The target is a bacterial HTH HARE-type domain-containing protein.

Target sequence: MYAKTEAAYLILKDYKKPLHVREIIRIALANGMFETKGKTPELSLSASIYSENKLRTQKGESLRFCRIGKETWGLIEWGLEPIKPKVSKWVRRG

Starting nanobody, numbered sequentially along the chain: QVQLVESGGGLVQVGGSLRLSCVVSGSVDRLFLMGWYRQAPGKRREMVADIVSSGYALYAGSVKGRFTISRDNAKKTSYLQMNNVKPEDTGVYYCRLLSGGPYWGQGTQVTVSS

Folding the sequences together gives this model.
Amino acid sequence: MYAKTEAAYLILKDYKKPLHVREIIRIALANGMFETKGKTPELSLSASIYSENKLRTQKGESLRFCRIGKETWGLIEWGLEPIKPKVSKWVRRG
Amino acid sequence: QVQLVESGGGLVQVGGSLRLSCVVSGSVDRLFLMGWYRQAPGKRREMVADIVSSGYALYAGSVKGRFTISRDNAKKTSYLQMNNVKPEDTGVYYCRLLSGGPYWGQGTQVTVSS
Repeated sequence: MYAKTEAAYLILKDYKKPLHVREIIRIALANGMFETKGKTPELSLSASIYSENKLRTQKGESLRFCRIGKETWGLIEWGLEPIKPKVSKWVRRG
Repeated sequence: QVQLVESGGGLVQVGGSLRLSCVVSGSVDRLFLMGWYRQAPGKRREMVADIVSSGYALYAGSVKGRFTISRDNAKKTSYLQMNNVKPEDTGVYYCRLLSGGPYWGQGTQVTVSS
């Protein structure tokens, strides 16, 4: 059993492209990575990602997830190539 | 049908090294997450390491720095290099594949002797 944000991270790392939360959930549930009991699994996953981003910001840690579009997430590390927009402070983790 | 076959288990002295292999046979759509789990007598099966197709790996805290997981996607094989083994590493090691659902191997015994 994986935490929702860990499952999302592993899925994005493997698929190497932004995915809609619905797809992330489909893949995670098909593989038994976590379970959902609520009626709003997309909102629950999104909330977990936002909560992780908030916690990492409070701790001064780099974020892992960036919102690419409506309910669509990618990884910050994908956009941390040599010349990035000034609004991003993220660094690649080794 | 998908089958996972572990090999490389056996007896190893404390502080020694052992390399486990897991070969996936059969038709799978996507080799997503490959991993190794272990179960000591009287304990629940626990995660040891996971690795995605790009090579990103996660480790249990108890093995970080001592064990290394790797994979060869062309050979549909994962490897677990176990270094500086401890008595607590004794158990049955299972490879696992996530590919539209979990698949498990039969397990291979690792016994760490003093």

All structures here are computed, and every gain or loss in binding reflects how a prediction model rates the interface, with nothing measured.

The first design changes the binder's phenylalanine 32 to isoleucine and serine 54 to threonine. Predicted binding is sharply reduced. Phe32, in CDR1, lies against the target's Leu10, Ile11, Asp14, Asn31 and Met33, while Ser54, in CDR2, only grazes Lys13 and Lys16. The variant has no reliable placement on the target. Losing a broad ring from a largely hydrophobic patch is the likelier cause, though the paired changes cannot be separated. The starting nanobody remains the running best.

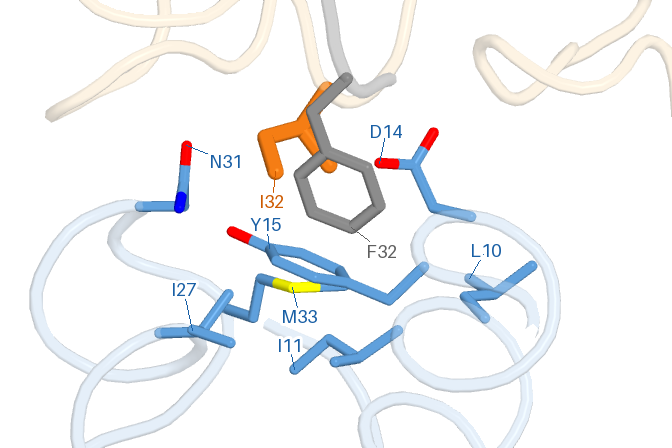
Phenylalanine 32 to isoleucine near the target's Leu10, Ile11 and Met33, with the old side chain gray, the new one orange and target residues blue. Dashes in these pictures mark polar contacts in a single prediction; the discussion ignores those that don't recur across predictions.

Next, valine 52 goes to leucine in CDR2, and the design outperforms the start in silico. Val52 touches the target's Leu10, Lys13 and Asp14, whereas Leu52 keeps only Leu10 and Lys13. Elsewhere the binder's Ser53 loses its hydrogen bonds to Asp14, and its Pro102 gains contact with the target's Asn31. The contacts alone do not explain the gain, but the longer side chain may fit better against Leu10 and the hydrocarbon stem of Lys13. This becomes the running best, and Leu52 is carried forward.

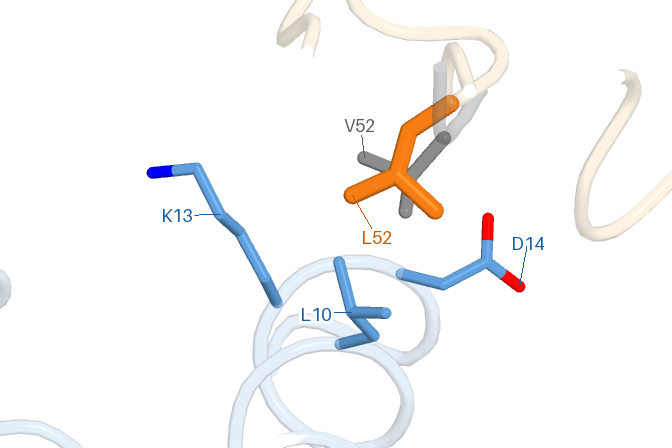
Valine 52 to leucine, beside the target's Leu10, Lys13 and Asp14.

With the new leucine 52 changed to proline, predicted affinity falls steeply. The model can no longer place the binder with confidence. Proline lacks leucine's reach toward the target's Leu10 and Lys13, and it also constrains the backbone and removes an amide hydrogen, so it may distort CDR2.

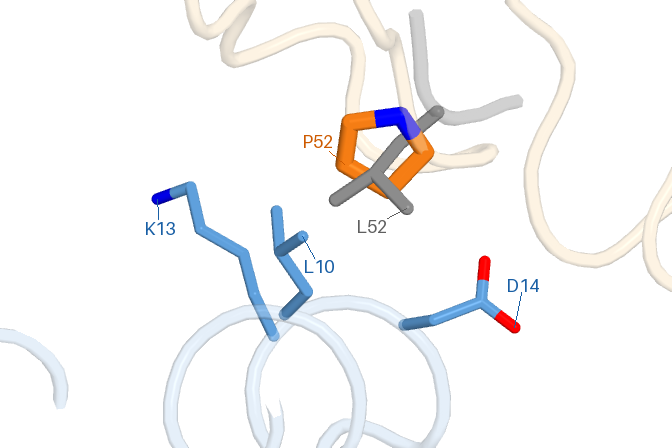
Leucine 52 to proline, with the target's Leu10, Lys13 and Asp14.

A design combining arginine 30 to tyrosine with leucine 98 to arginine comes out far behind in the prediction. In the running best, CDR1's Arg30 forms a salt bridge with the target's Asp14 and rests on Tyr15, while CDR3's Leu98 sits against Asn31 and Met33. No dependable complex emerges for the variant. One change removes a charge pair and the other puts a charge beside a methionine, so either could be responsible.

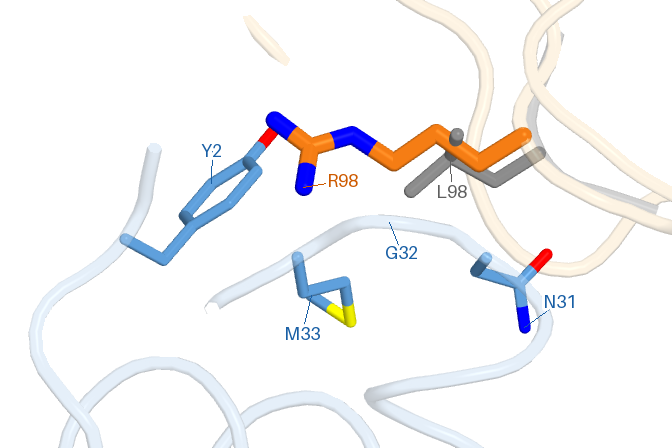
Leucine 98 to arginine, overlaid on the earlier pose near the target's Tyr2, Asn31 and Met33.

Changing phenylalanine 32 to valine, on its own, makes the nanobody much less likely to bind, by the model. The ring spans the target's Leu10, Ile11, Asp14 and Met33, and with valine the binding position becomes uncertain. Valine is hydrophobic too, which suggests that this patch also needs the size and flat face of the ring.

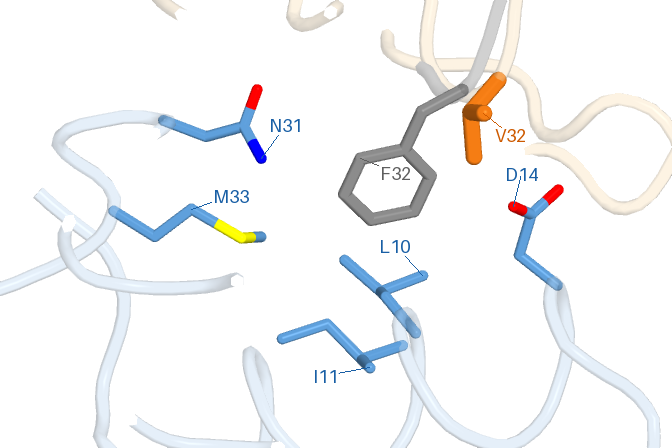
Phenylalanine 32 to valine, laid onto the earlier pose among the target's Leu10, Ile11 and Met33.

In CDR3, serine 99 to histidine greatly reduces predicted binding. Ser99 hydrogen-bonds to the target's Asn31 through its backbone, and the variant yields no trustworthy arrangement. Histidine has the same backbone atoms, so that contact does not directly explain the loss. Its bulkier side chain may disturb the loop shape that presents them.

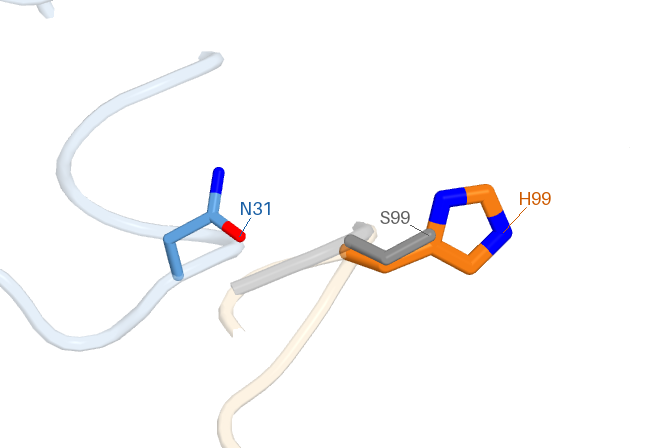
Serine 99 to histidine, superimposed on the earlier pose beside the target's Asn31.

When leucine 52 goes to phenylalanine, the design underperforms by a wide margin in silico. Leucine's fit against the target's Leu10 and Lys13 gives way to an unresolved interface. Taken with valine and proline, this suggests a site that suits a medium aliphatic side chain and has little room for a rigid aromatic ring.

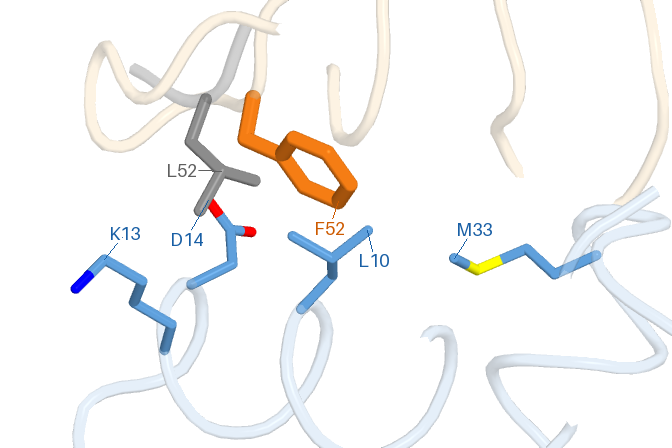
Leucine 52 to phenylalanine, near the target's Leu10, Lys13, Asp14 and Met33.

The next design changes aspartate 50 to alanine and leucine 58 to alanine, both in CDR2. Predicted affinity drops a long way. Asp50 lies against the target's Tyr2 and hydrogen-bonds to it, and Leu58 touches Leu10. The model finds no convincing way to dock the variant. Alanine can neither accept that side-chain hydrogen bond nor reach as far as leucine, but how the loss divides between the two is unknown.

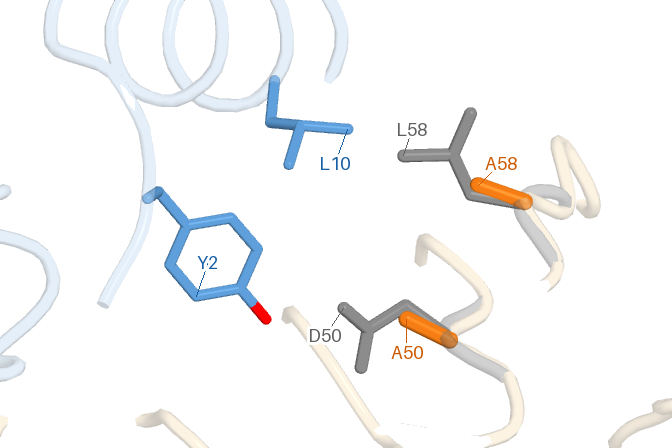
Aspartate 50 to alanine and leucine 58 to alanine, overlaid on the earlier pose with the target's Tyr2 and Leu10.

Phenylalanine 32 to leucine, together with leucine 33 to threonine, puts the design well behind the running best in the prediction. Phe32 covers the target patch around Leu10, Ile11 and Met33, and the binder's Leu33 leans on Tyr2. The variant's position on the target is unclear. Both changes shrink a hydrophobic surface, and this pairing cannot show whether leucine alone would serve at position 32.

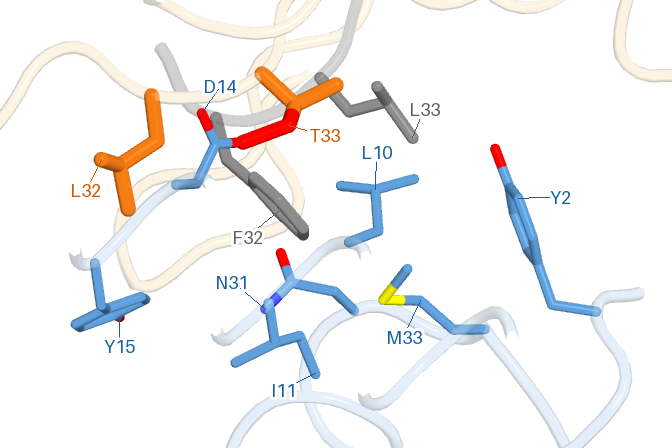
Phenylalanine 32 to leucine and leucine 33 to threonine, with the target's Tyr2, Leu10, Ile11 and Met33.

For leucine 58 to phenylalanine, predicted binding is strongly reduced. Leu58 meets the target's Leu10, and no credible complex is found with the ring in its place. Since the side chain stays hydrophobic, shape is the probable difficulty: Leu10 is already surrounded by the binder's Phe32, Leu52 and Tyr56.

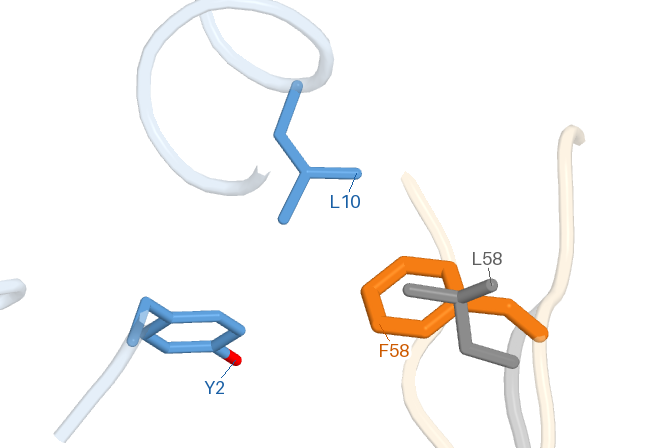
Leucine 58 to phenylalanine, beside the target's Tyr2 and Leu10.

Arginine 30 to isoleucine leaves the binder far less likely to bind, according to the model. Arginine pairs with the target's Asp14 and lies along Tyr15, while the variant settles into no clear binding position. Isoleucine could in principle contact a tyrosine ring, but it offers nothing to a carboxylate, so the missing salt bridge is a reasonable explanation.

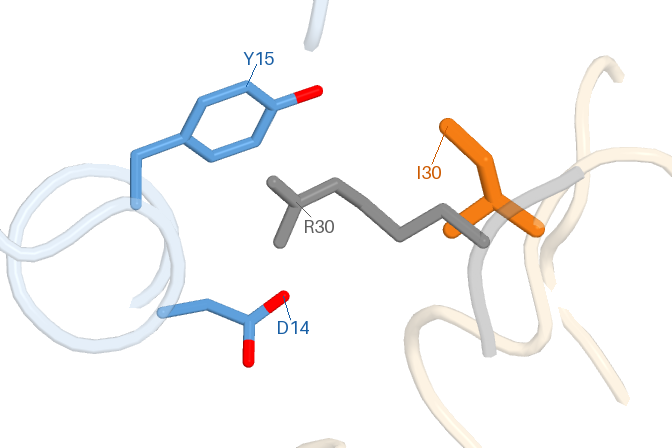
Arginine 30 to isoleucine, next to the target's Asp14 and Tyr15.

Another design pairs aspartate 50 to isoleucine with leucine 98 to valine, and it underperforms heavily in silico. The original residues supply a hydrogen bond to the target's Tyr2 and contact with Asn31 and Met33, respectively. The new interface cannot be modelled reliably. Isoleucine has no polar group for the tyrosine hydroxyl, and valine is shorter than leucine, so both are plausible contributors.

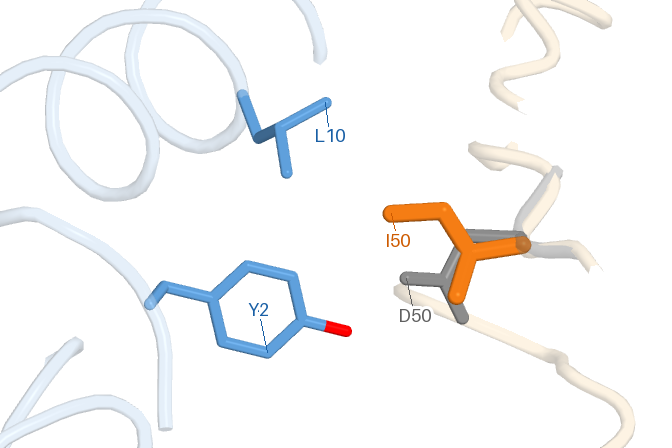
Aspartate 50 to isoleucine, laid onto the earlier pose near the target's Tyr2 and Leu10.

With phenylalanine 32 changed to tryptophan, predicted affinity falls markedly. Trp32 makes a backbone hydrogen bond to the target's Asp14 but loses phenylalanine's contacts with Leu10, Ile11 and Met33. The binder's Leu52 now touches Asp14, and its Leu33 comes away from Tyr2. The double ring appears too large to sit in the patch. As valine also loses here, phenylalanine seems close to the size this site accommodates.

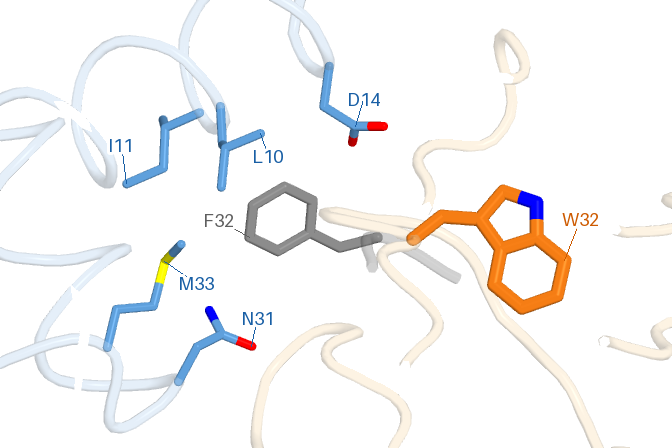
Phenylalanine 32 to tryptophan, among the target's Leu10, Ile11, Asp14, Asn31 and Met33.

The design with arginine 30 to valine trails far behind in the prediction. In place of the salt bridge to the target's Asp14 and the contact with Tyr15, there is no well-defined interface. Valine is short and uncharged, and probably cannot do either job.

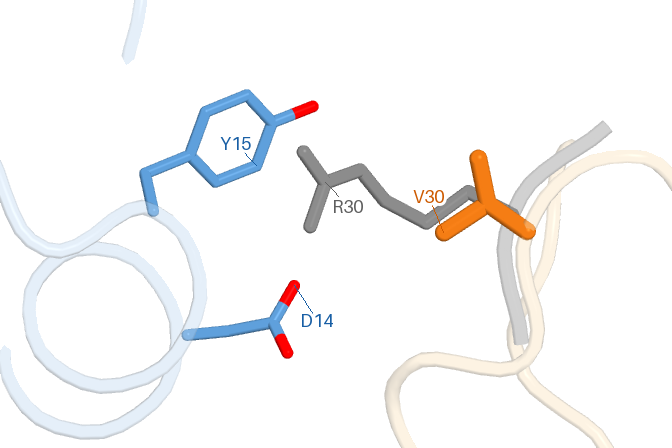
Arginine 30 to valine, superimposed on the earlier pose by the target's Asp14 and Tyr15.

Arginine 30 to leucine brings a large reduction in predicted binding, and the model is again unsure where the binder sits. Leucine reaches farther than valine, yet still cannot pair with the target's Asp14. Three aliphatic replacements with the same outcome suggest that arginine's charge and length matter more than hydrophobic bulk beside Tyr15.

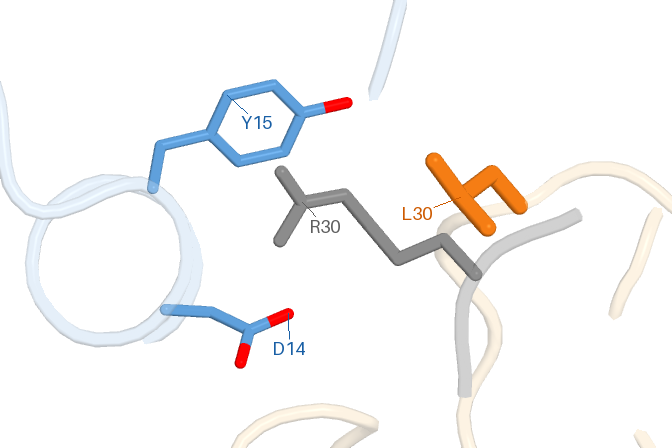
Arginine 30 to leucine, with the target's Asp14 and Tyr15.

Changing leucine 98 to threonine sends predicted affinity steeply down. Leu98 rests against the target's Asn31 and Met33, and the variant has no dependable docking position. Threonine is shorter and more polar, so it likely leaves the methionine poorly covered.

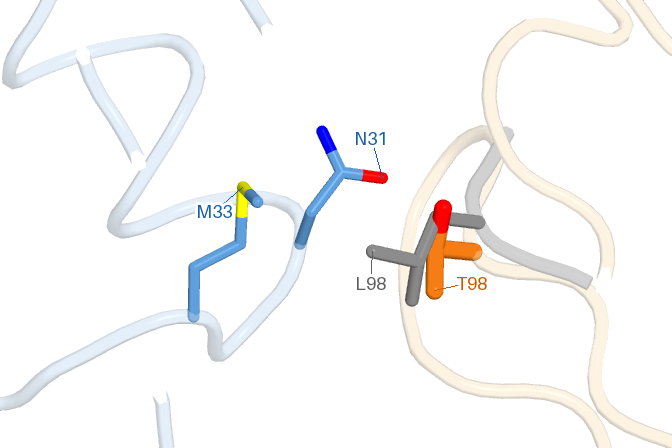
Leucine 98 to threonine, overlaid on the earlier pose beside the target's Asn31 and Met33.

A design with serine 53 to arginine and glycine 100 to asparagine comes out ahead in the prediction. Ser53, in CDR2, only brushes the target's Asp14, whereas Arg53 forms a salt bridge with it. In CDR3, Asn100 keeps the backbone hydrogen bond that glycine makes to Asn31, and the binder's Gly101 gains a backbone-to-backbone hydrogen bond with the target's Ala30. A second positive partner for Asp14 and a better seated loop could each help, and neither change is tested alone. Both are carried forward in the new running best.

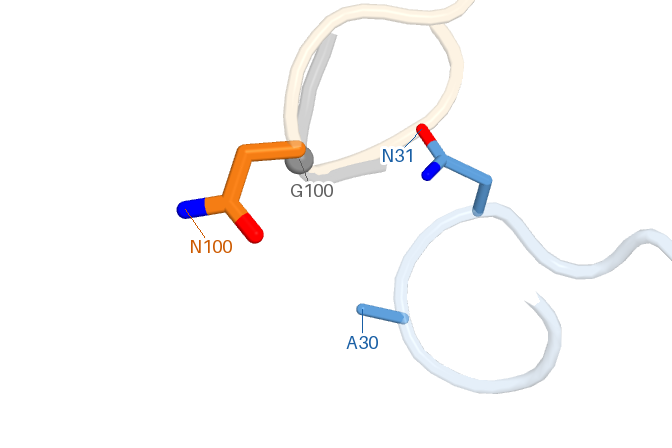
Glycine 100 to asparagine, near the target's Ala30 and Asn31.

When arginine 96 goes to proline in CDR3, the nanobody is much less likely to bind, by the model. Arg96 hydrogen-bonds to the target's Tyr2, and the variant cannot be positioned with any certainty. Proline removes that donor and may also disrupt the strand leading into the loop.

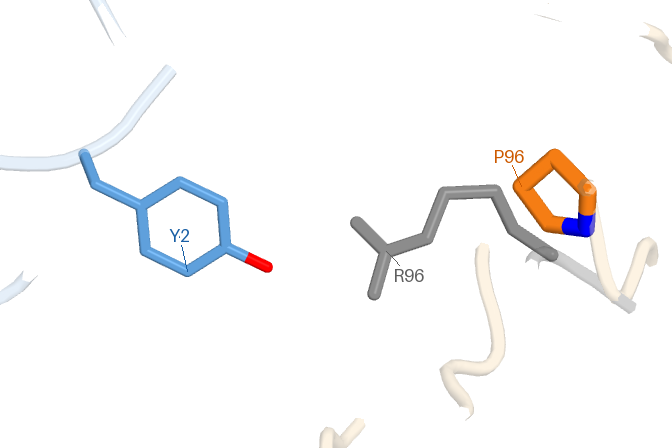
Arginine 96 to proline, laid onto the earlier pose next to the target's Tyr2.

Leucine 98 to arginine, combined with asparagine 100 to arginine, substantially underperforms the running best in silico. Arg98 touches the target's Tyr2 and Asn31 and hydrogen-bonds to the Asn31 backbone, but gives up leucine's contact with Met33. Arg100 loses the backbone bond to Asn31 and merely skims that residue and Ala30. Although the binder's Leu58 gains contact with Tyr2, its Asp50 no longer lies against that ring and its Arg96 loses the hydrogen bond there. Arg30 also loses its bond to the target's Asp14 backbone. The two long, charged side chains seem to unsettle the wider interface, and neither can be blamed alone.

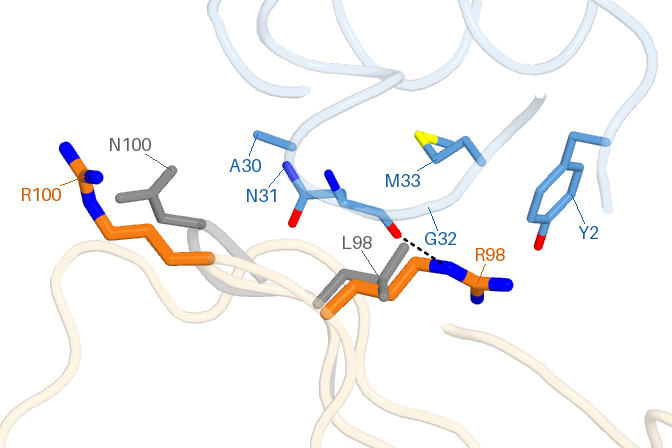
Leucine 98 to arginine and asparagine 100 to arginine, with the target's Tyr2, Ala30, Asn31 and Met33.

The best design overall carries valine 52 to leucine, serine 53 to arginine and glycine 100 to asparagine. Its predicted binding is much improved over the start, with moderate confidence in the modelled interface.

Final sequence: QVQLVESGGGLVQVGGSLRLSCVVSGSVDRLFLMGWYRQAPGKRREMVADILRSGYALYAGSVKGRFTISRDNAKKTSYLQMNNVKPEDTGVYYCRLLSNGPYWGQGTQVTVSS

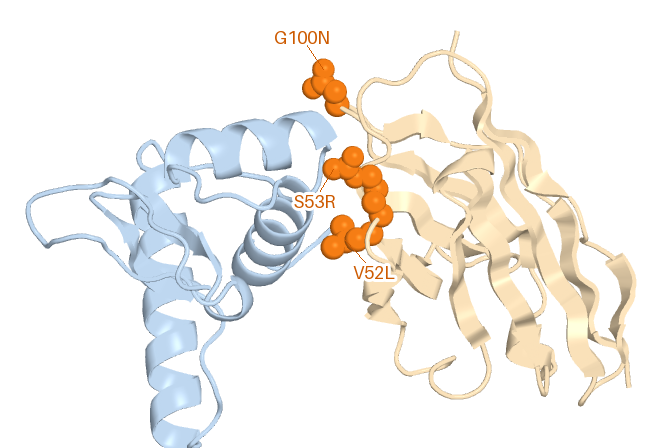
The final complex, with the target pale blue, the binder pale orange and side chains that differ from the start as orange spheres.

Against this target, the predictions favor closely fitted hydrophobic side chains around Leu10, Ile11 and Met33: phenylalanine at binder position 32 and leucines at 52, 58 and 98, with Tyr56 lying against the target's Tyr9, Leu10 and Lys13. They favor positive charge facing the target's Asp14, from Arg30 and probably Arg53. The target's Tyr2 is held by the binder's Leu33 and by hydrogen bonds from Asp50 and Arg96, although only Arg96 is tested alone. The target's Ala30 and Asn31 engage the backbone of binder residues 99 to 101, where the model prefers serine to histidine at 99 and accepts asparagine at 100.

The predictions disfavor aliphatic replacements for Arg30, valine or tryptophan at 32, phenylalanine at 52 or 58, a small polar residue at 98, and proline at 52 or 96. Arginine at 98 also accompanies large predicted losses, though always alongside another change.